# Reshaping a nanobody against a cyclin-dependent kinase regulatory subunit

The target is a eukaryotic cyclin-dependent kinase regulatory subunit, a small partner of cell-cycle kinases.

Target sequence: MPSQQIQYSEKYYDDTYEYRHVILPPDIAKLLPKNRLLSEAEWRGLGVQQSRGWVHYAIHRPEPNILLFRRPKQTDTQQTQNNIVSKQQQSQEQRPVDVLP

The binder is a 125-residue nanobody, numbered sequentially rather than by an antibody scheme.

Starting design: QVQLVESGGGSVQAGGSLRLSCAASGSTGGIIFMGWFRQAPGKEREGVAALSTKYSITYYADSVKGRFTVSLDNAKNTVYLQMNSLKPEDTALYYCAAIKPTGDYREELRNIFYWGQGTQVTVSA

The target's site spans two helical stretches, Asp27 to Leu31 and Ala41 to Leu46, plus loops carrying Gln5, Tyr8 and Gln49. All structures and binding effects here are inferred by computation, not observed.

Each round modifies the best design so far, the current lead. Swapped residues belong to the binder, and the partners they touch belong to the target.

## 1. I99L+F113K

Q: In CDR3, Ile99 has no steady partner, while Phe113 rests against Gln4, Pro25 and Ile28. Which way would I99L+F113K move binding?

A: Upward, by prediction, making this the current lead. Leu99 grazes Leu46 and Gly47, and Lys113 forms a salt bridge with Asp27. The binder's Glu46 also gains one with Lys30. Charge pairing may explain the gain, though neither swap is isolated.

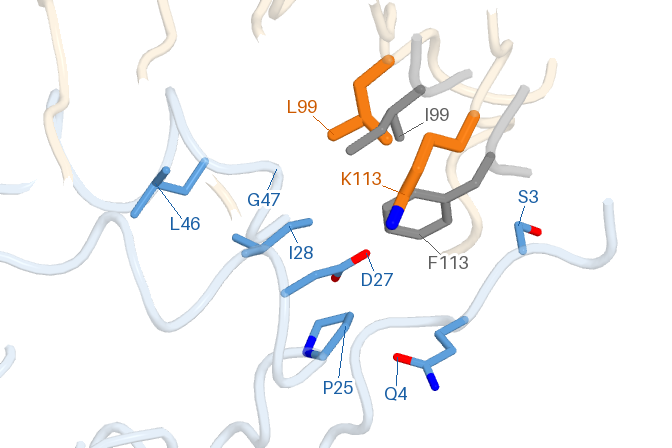
F113K and I99L near Asp27, Ile28 and Leu46, with old side chains gray, new ones orange and target residues blue. These views use one predicted model apiece and draw its polar contacts as dashes; some don't hold up in repeat predictions, and the text doesn't count them.

## 2. Y59M+R110E

Q: Tyr59 in CDR2 covers Leu31, Glu42, Gly45 and Leu46 and hydrogen-bonds to Glu42's backbone. Arg110 in CDR3 touches Gln5. Is Y59M+R110E a stronger or weaker candidate?

A: Much weaker, it seems, with no reliable predicted placement. Methionine lacks tyrosine's ring and hydroxyl, and glutamate reverses a charge; either could matter.

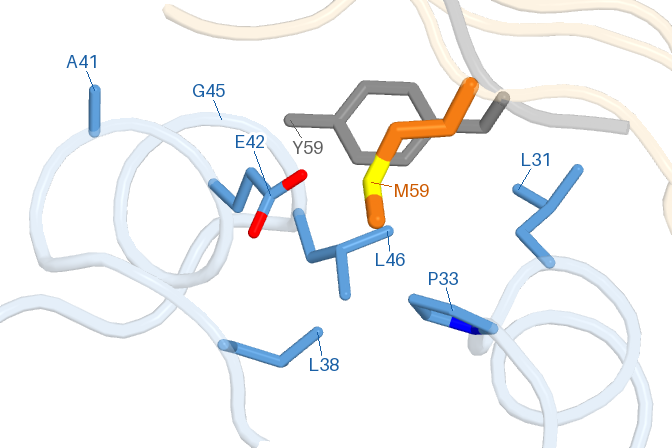
Y59M beside Leu31, Glu42, Gly45 and Leu46.

## 3. R110Y+K113L

Q: Arg110 meets Gln5, and Lys113 pairs with Asp27. Does R110Y+K113L sacrifice binding strength?

A: Yes, predicted strength falls sharply, and the docking becomes uncertain. Leucine cannot form the salt bridge, a plausible cost.

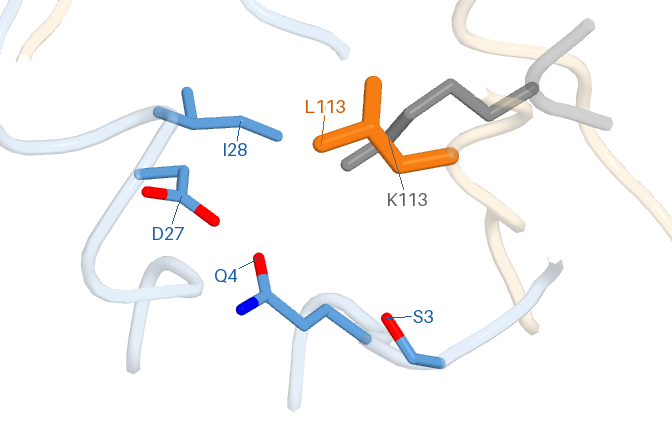
K113L near Asp27 and Ile28.

## 4. S52V+N111V

Q: Ser52 in CDR2 touches Gly45. Asn111 in CDR3 hydrogen-bonds to Gln5, Gly47 and Gln49. Can I order S52V+N111V without worrying about binding?

A: No, binding likely drops steeply, and no dependable complex emerges. Valine lacks asparagine's hydrogen-bonding amide and might also crowd Gly45 from position 52.

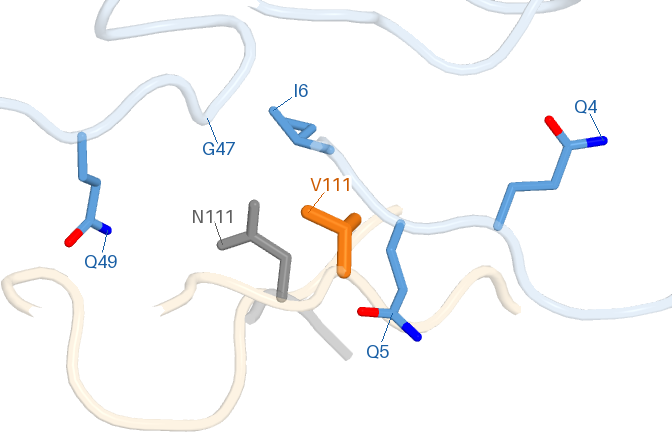
N111V among Gln5, Gly47 and Gln49.

## 5. Y59L+N111D

Q: Tyr59 bonds to Glu42's backbone, and Asn111 to Gly47's. Does Y59L+N111D help, hurt or do neither?

A: It hurts predicted binding badly, leaving the placement unresolved. Neither new side chain normally donates a hydrogen bond, so both links are probably lost.

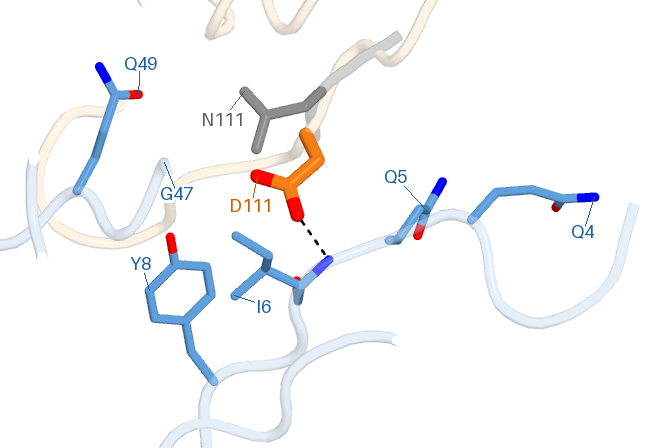
N111D near Gln5, Gly47 and Gln49.

## 6. F33L+L109P

Q: Phe33 in CDR1 contacts Leu31 and Leu46, while Leu109 in CDR3 contacts Val99 and Leu100 in the target's tail. Would F33L+L109P disrupt binding?

A: No, it enhances predicted binding and becomes the current lead, retaining I99L+F113K. Leu33 keeps only Leu46, Pro109 sits against Tyr8 and Gln49, and the binder's Arg45 loses its salt bridge to Asp27. Proline may steady the loop, although the swaps share the credit.

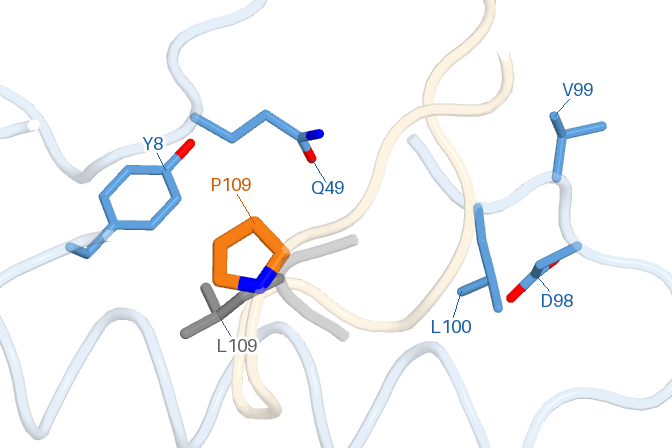
L109P with Tyr8, Gln49, Val99 and Leu100.

## 7. Y59F+P101H

Q: Tyr59 supplies both ring and hydroxyl, while Pro101 in CDR3 only brushes Gln49. Where would Y59F+P101H send binding?

A: Far downward, in the prediction. Phe59 keeps the packing but loses the Glu42 hydrogen bond. His101 bonds to Gln49, while the binder's Arg110 loses its backbone bond there. The missing hydroxyl or an altered loop could be responsible.

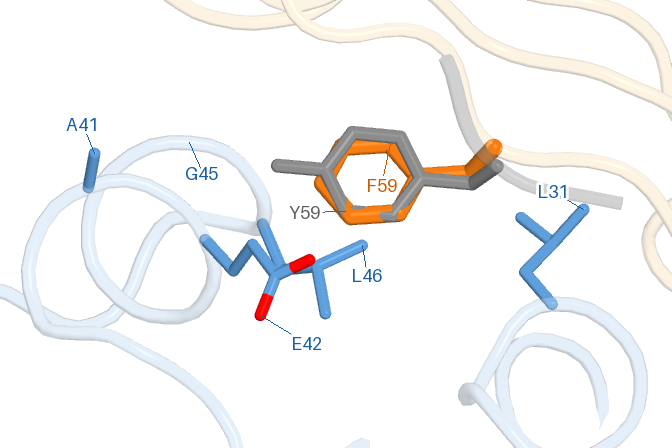
Y59F against Leu31, Glu42, Gly45 and Leu46.

## 8. Y55L+R110K

Q: Tyr55 in CDR2 lies across Ala41, Arg44 and Gly45. Arg110 touches Gln5, and its backbone bonds to Gln49. Is Y55L+R110K stronger or weaker?

A: Weaker, as modelled. Leu55 reaches only Ala41, and Lys110 keeps Gln5 but loses the Gln49 bond. Preserving hydrophobicity and charge apparently isn't enough.

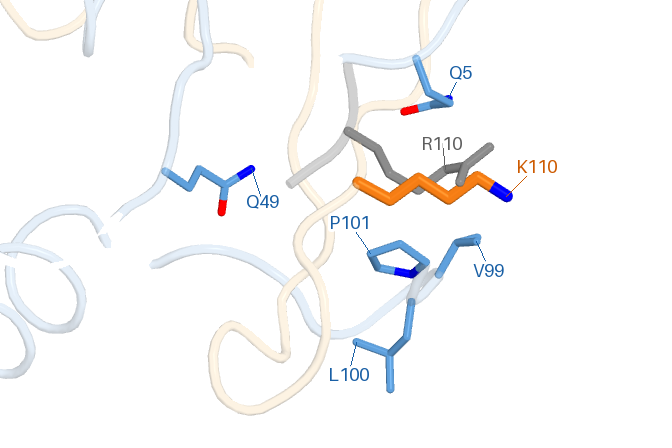
R110K near Gln5 and Gln49.

## 9. P101G+R110Y

Q: Pro101 skims Gln49, and Arg110 engages Gln5 and Gln49. Does P101G+R110Y cost binding strength?

A: Yes, the predicted cost is large. The binder shifts, both new residues make only faint contact, and its Asn111 loses the bond to Gln5. Glycine may loosen CDR3, or tyrosine may fit poorly.

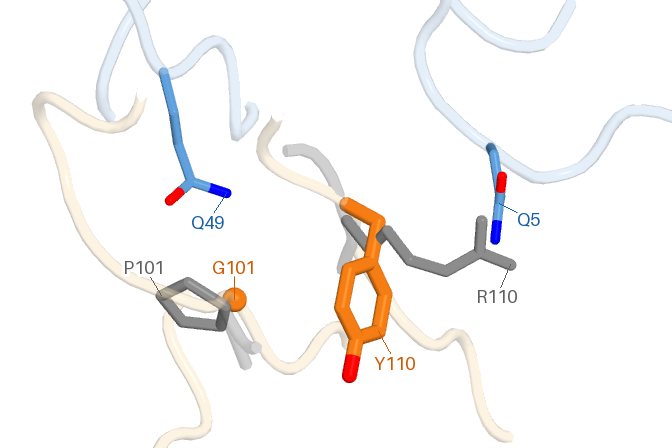
R110Y and P101G with Gln5 and Gln49.

## 10. Y59W+L99N

Q: Tyr59 nestles between the helical stretches, and Leu99 grazes Leu46 and Gly47. Is Y59W+L99N safe to order?

A: No, expect far weaker binding; the pose is undetermined. Tryptophan may be oversized, and polar asparagine may suit the neighborhood of Leu46 poorly.

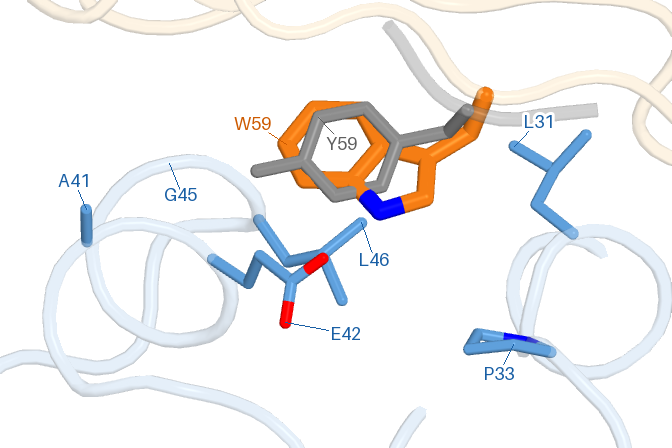
Y59W near Leu31, Glu42 and Leu46.

## 11. Y55I+T102S

Q: Tyr55 spans Ala41, Arg44 and Gly45, while Thr102 in CDR3 has no lasting contact. How does Y55I+T102S rate?

A: It hurts greatly, by prediction, with no trustworthy docking. Losing the broad ring is the likelier cause, though serine could affect the loop.

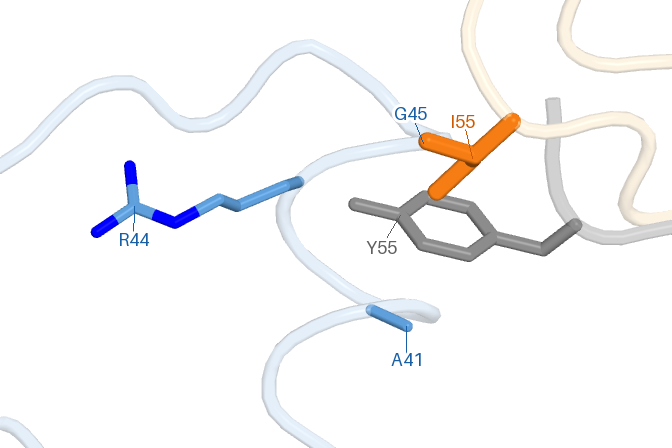
Y55I beside Ala41, Arg44 and Gly45.

## 12. L99Y+P109R

Q: Leu99 lightly meets Leu46 and Gly47, and Pro109 rests on Tyr8 and Gln49. Would L99Y+P109R disturb binding?

A: Yes, predicted binding weakens, and the pose moves. Tyr99 reaches Ile28. Arg109 keeps both partners and adds a backbone bond to Gln49, but approaches the target's Arg20, where repulsion may outweigh those gains.

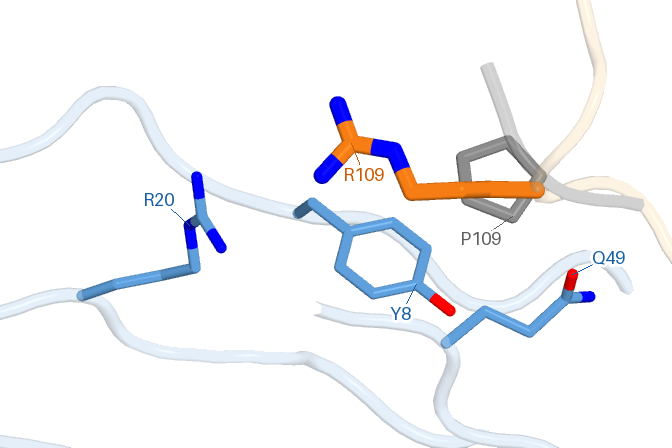
P109R near Tyr8, Arg20 and Gln49.

## 13. A50P+L99T

Q: Ala50 in CDR2 just reaches Leu31, and Leu99 skims Leu46 and Gly47. In what direction would A50P+L99T move binding?

A: Sharply downward, the prediction says, without a credible complex. Such slight contacts explain little; proline might distort the binder's strand.

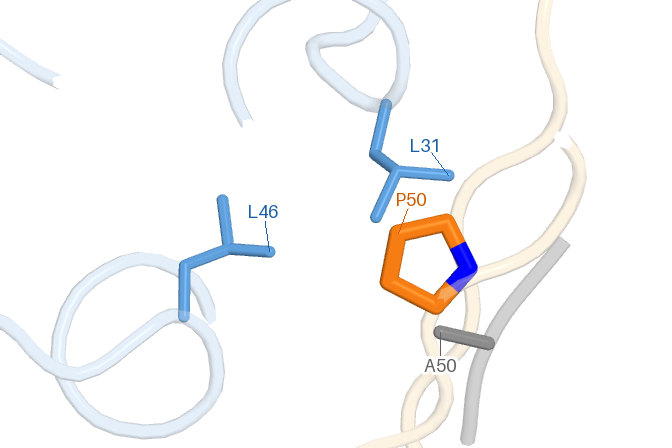
A50P near Leu31 and Leu46, overlaid on the earlier design's pose.

## 14. A50I+I57Y

Q: Ala50 brushes Leu31, and Ile57, also in CDR2, contacts Ala41 and Glu42. Would A50I+I57Y bind more strongly or more weakly?

A: Far more weakly, it seems, and the modelled position is unreliable. Both swaps add bulk, possibly more than the helical face accommodates.

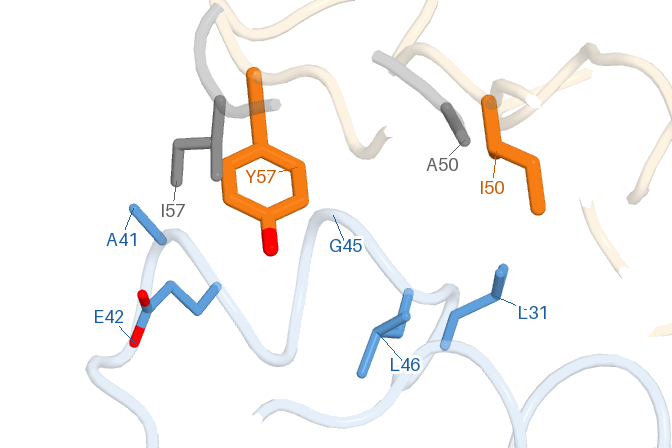
I57Y and A50I facing Leu31, Ala41 and Glu42.

## 15. L33A+R110G

Q: Leu33 touches Leu46, and Arg110 meets Gln5 and Gln49. Does L33A+R110G give up strength?

A: Yes, a great deal by prediction, with no settled pose. Trimming both side chains probably removes packing, and glycine may relax the loop.

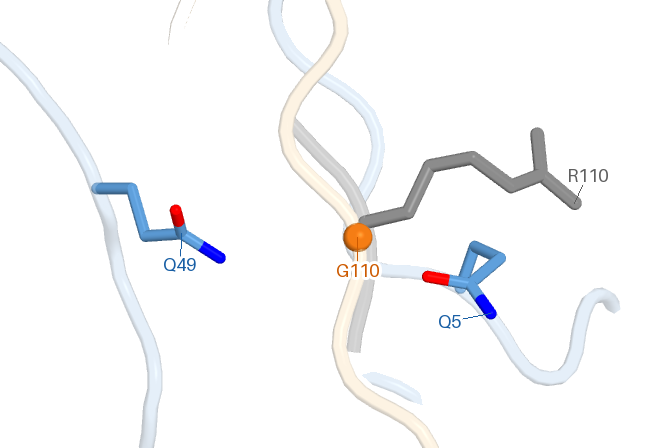
R110G near Gln5 and Gln49, overlaid on the earlier design's pose.

## 16. Y59L+L99Y

Q: Tyr59 bonds to Glu42's backbone, while Leu99 lies at the edge of Leu46 and Gly47. Can I safely order Y59L+L99Y?

A: No, binding likely plunges, and the docking is doubtful. L99Y accompanied a milder decline in round 12, so suspicion falls on losing Tyr59.

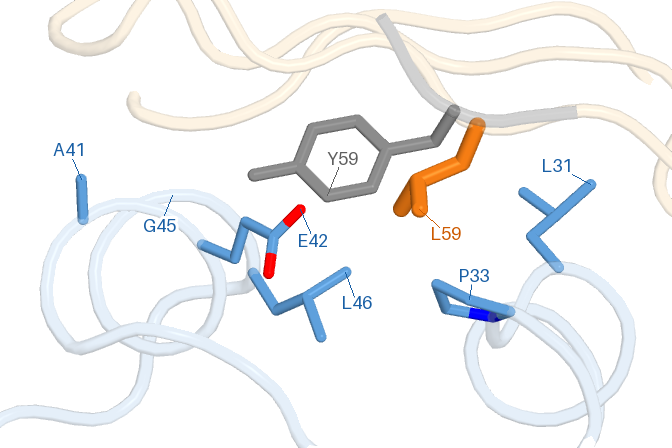
Y59L among Leu31, Glu42, Gly45 and Leu46.

## 17. Y55G+P101L

Q: Tyr55 covers Ala41, Arg44 and Gly45, and Pro101 grazes Gln49. Is Y55G+P101L helpful, harmful or neutral?

A: Very harmful to predicted binding, with no convincing placement. Glycine removes the ring's whole contact surface, and leucine may remove a useful loop constraint.

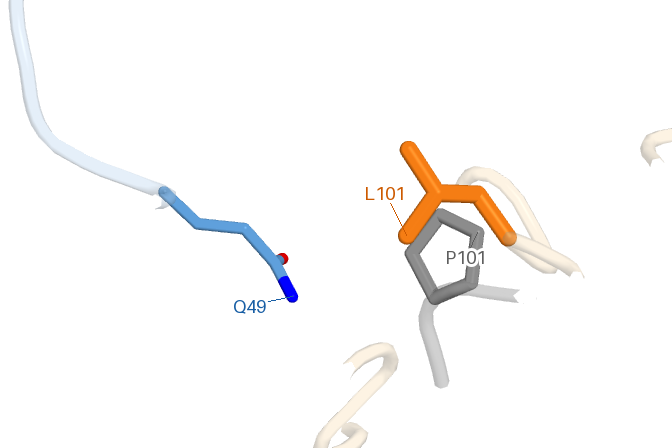
P101L beside Gln49, overlaid on the earlier design's pose.

## 18. Y55L+P109L

Q: Tyr55 lies along the helix, and Pro109 meets Tyr8 and Gln49. Would Y55L+P109L disrupt binding?

A: Yes, severely, as computed. Leu55 loses Gly45, Leu109 loses Tyr8, and the binder's Arg110 no longer bonds to Gln49. The drop exceeds that of round 8, which shares Y55L, suggesting that Pro109 matters.

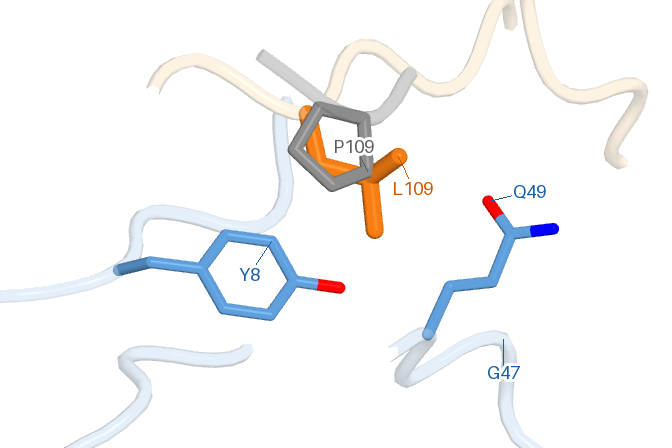
P109L near Tyr8, Gly47 and Gln49.

## 19. I32N+A50L

Q: Ile32 in CDR1 brushes Arg44, Gly45 and Gly47, and Ala50 brushes Leu31. Which way would I32N+A50L take binding?

A: Steeply downward, by prediction. Asn32 finds no steady partner, while Leu50 presses on Leu31. The binder shifts: its Tyr59 loses Leu31, and its Arg110 and Asn111 lose their backbone bonds. Leu50 may be wedging the surfaces apart.

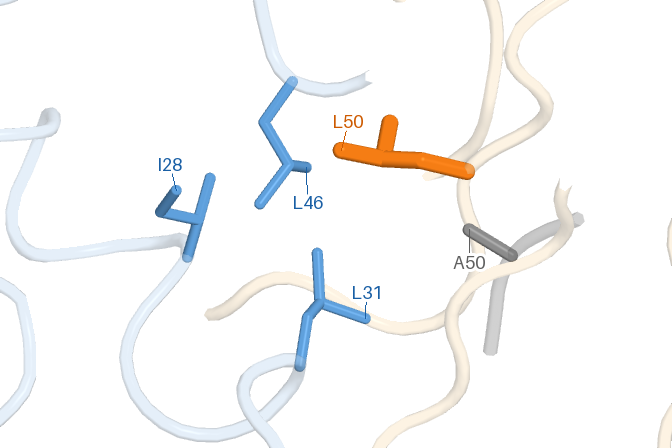
A50L near Ile28, Leu31 and Leu46.

## What this target wants

The best design comes from round 6 and carries F33L+I99L+L109P+F113K. Its predicted binding is far better than the start's, with a confidently modelled interface.

Final design: QVQLVESGGGSVQAGGSLRLSCAASGSTGGIILMGWFRQAPGKEREGVAALSTKYSITYYADSVKGRFTVSLDNAKNTVYLQMNSLKPEDTALYYCAALKPTGDYREEPRNIKYWGQGTQVTVSA

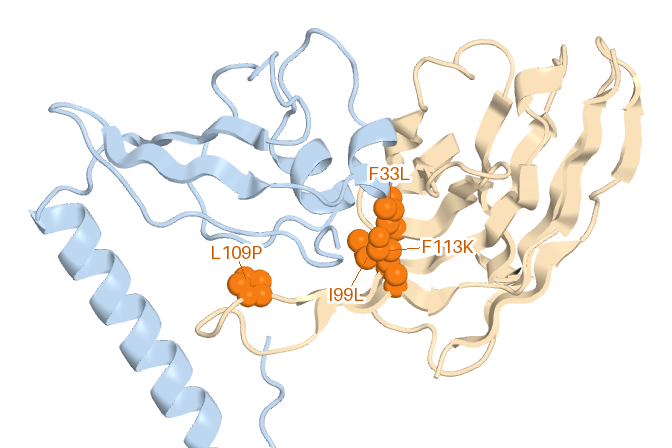
The final complex, with the target pale blue, the binder pale orange and changed side chains as orange spheres.

Every swap came paired, so individual preferences remain inferences. On the helical face, the predictions favor tyrosines at binder positions 55 and 59, the latter bonding to the target's Glu42 backbone. Hydrophobic Leu33 and Ile57 and a small Ala50 complete that side of the binder.

In CDR3, they favor Leu99, prolines at 101 and 109, and Arg110 and Asn111 for hydrogen bonds around the target's Gln5, Gly47 and Gln49.

They also favor complementary charges: the binder's Lys113, Glu46 and Asp62 pair with the target's Asp27, Lys30 and Lys34, respectively. The binder's framework Phe37 and Gly47, never varied, also hold Asp27.

The predictions argue against replacing either tyrosine, enlarging position 50, exchanging Arg110 or Asn111, or placing positive charge near the target's Arg20.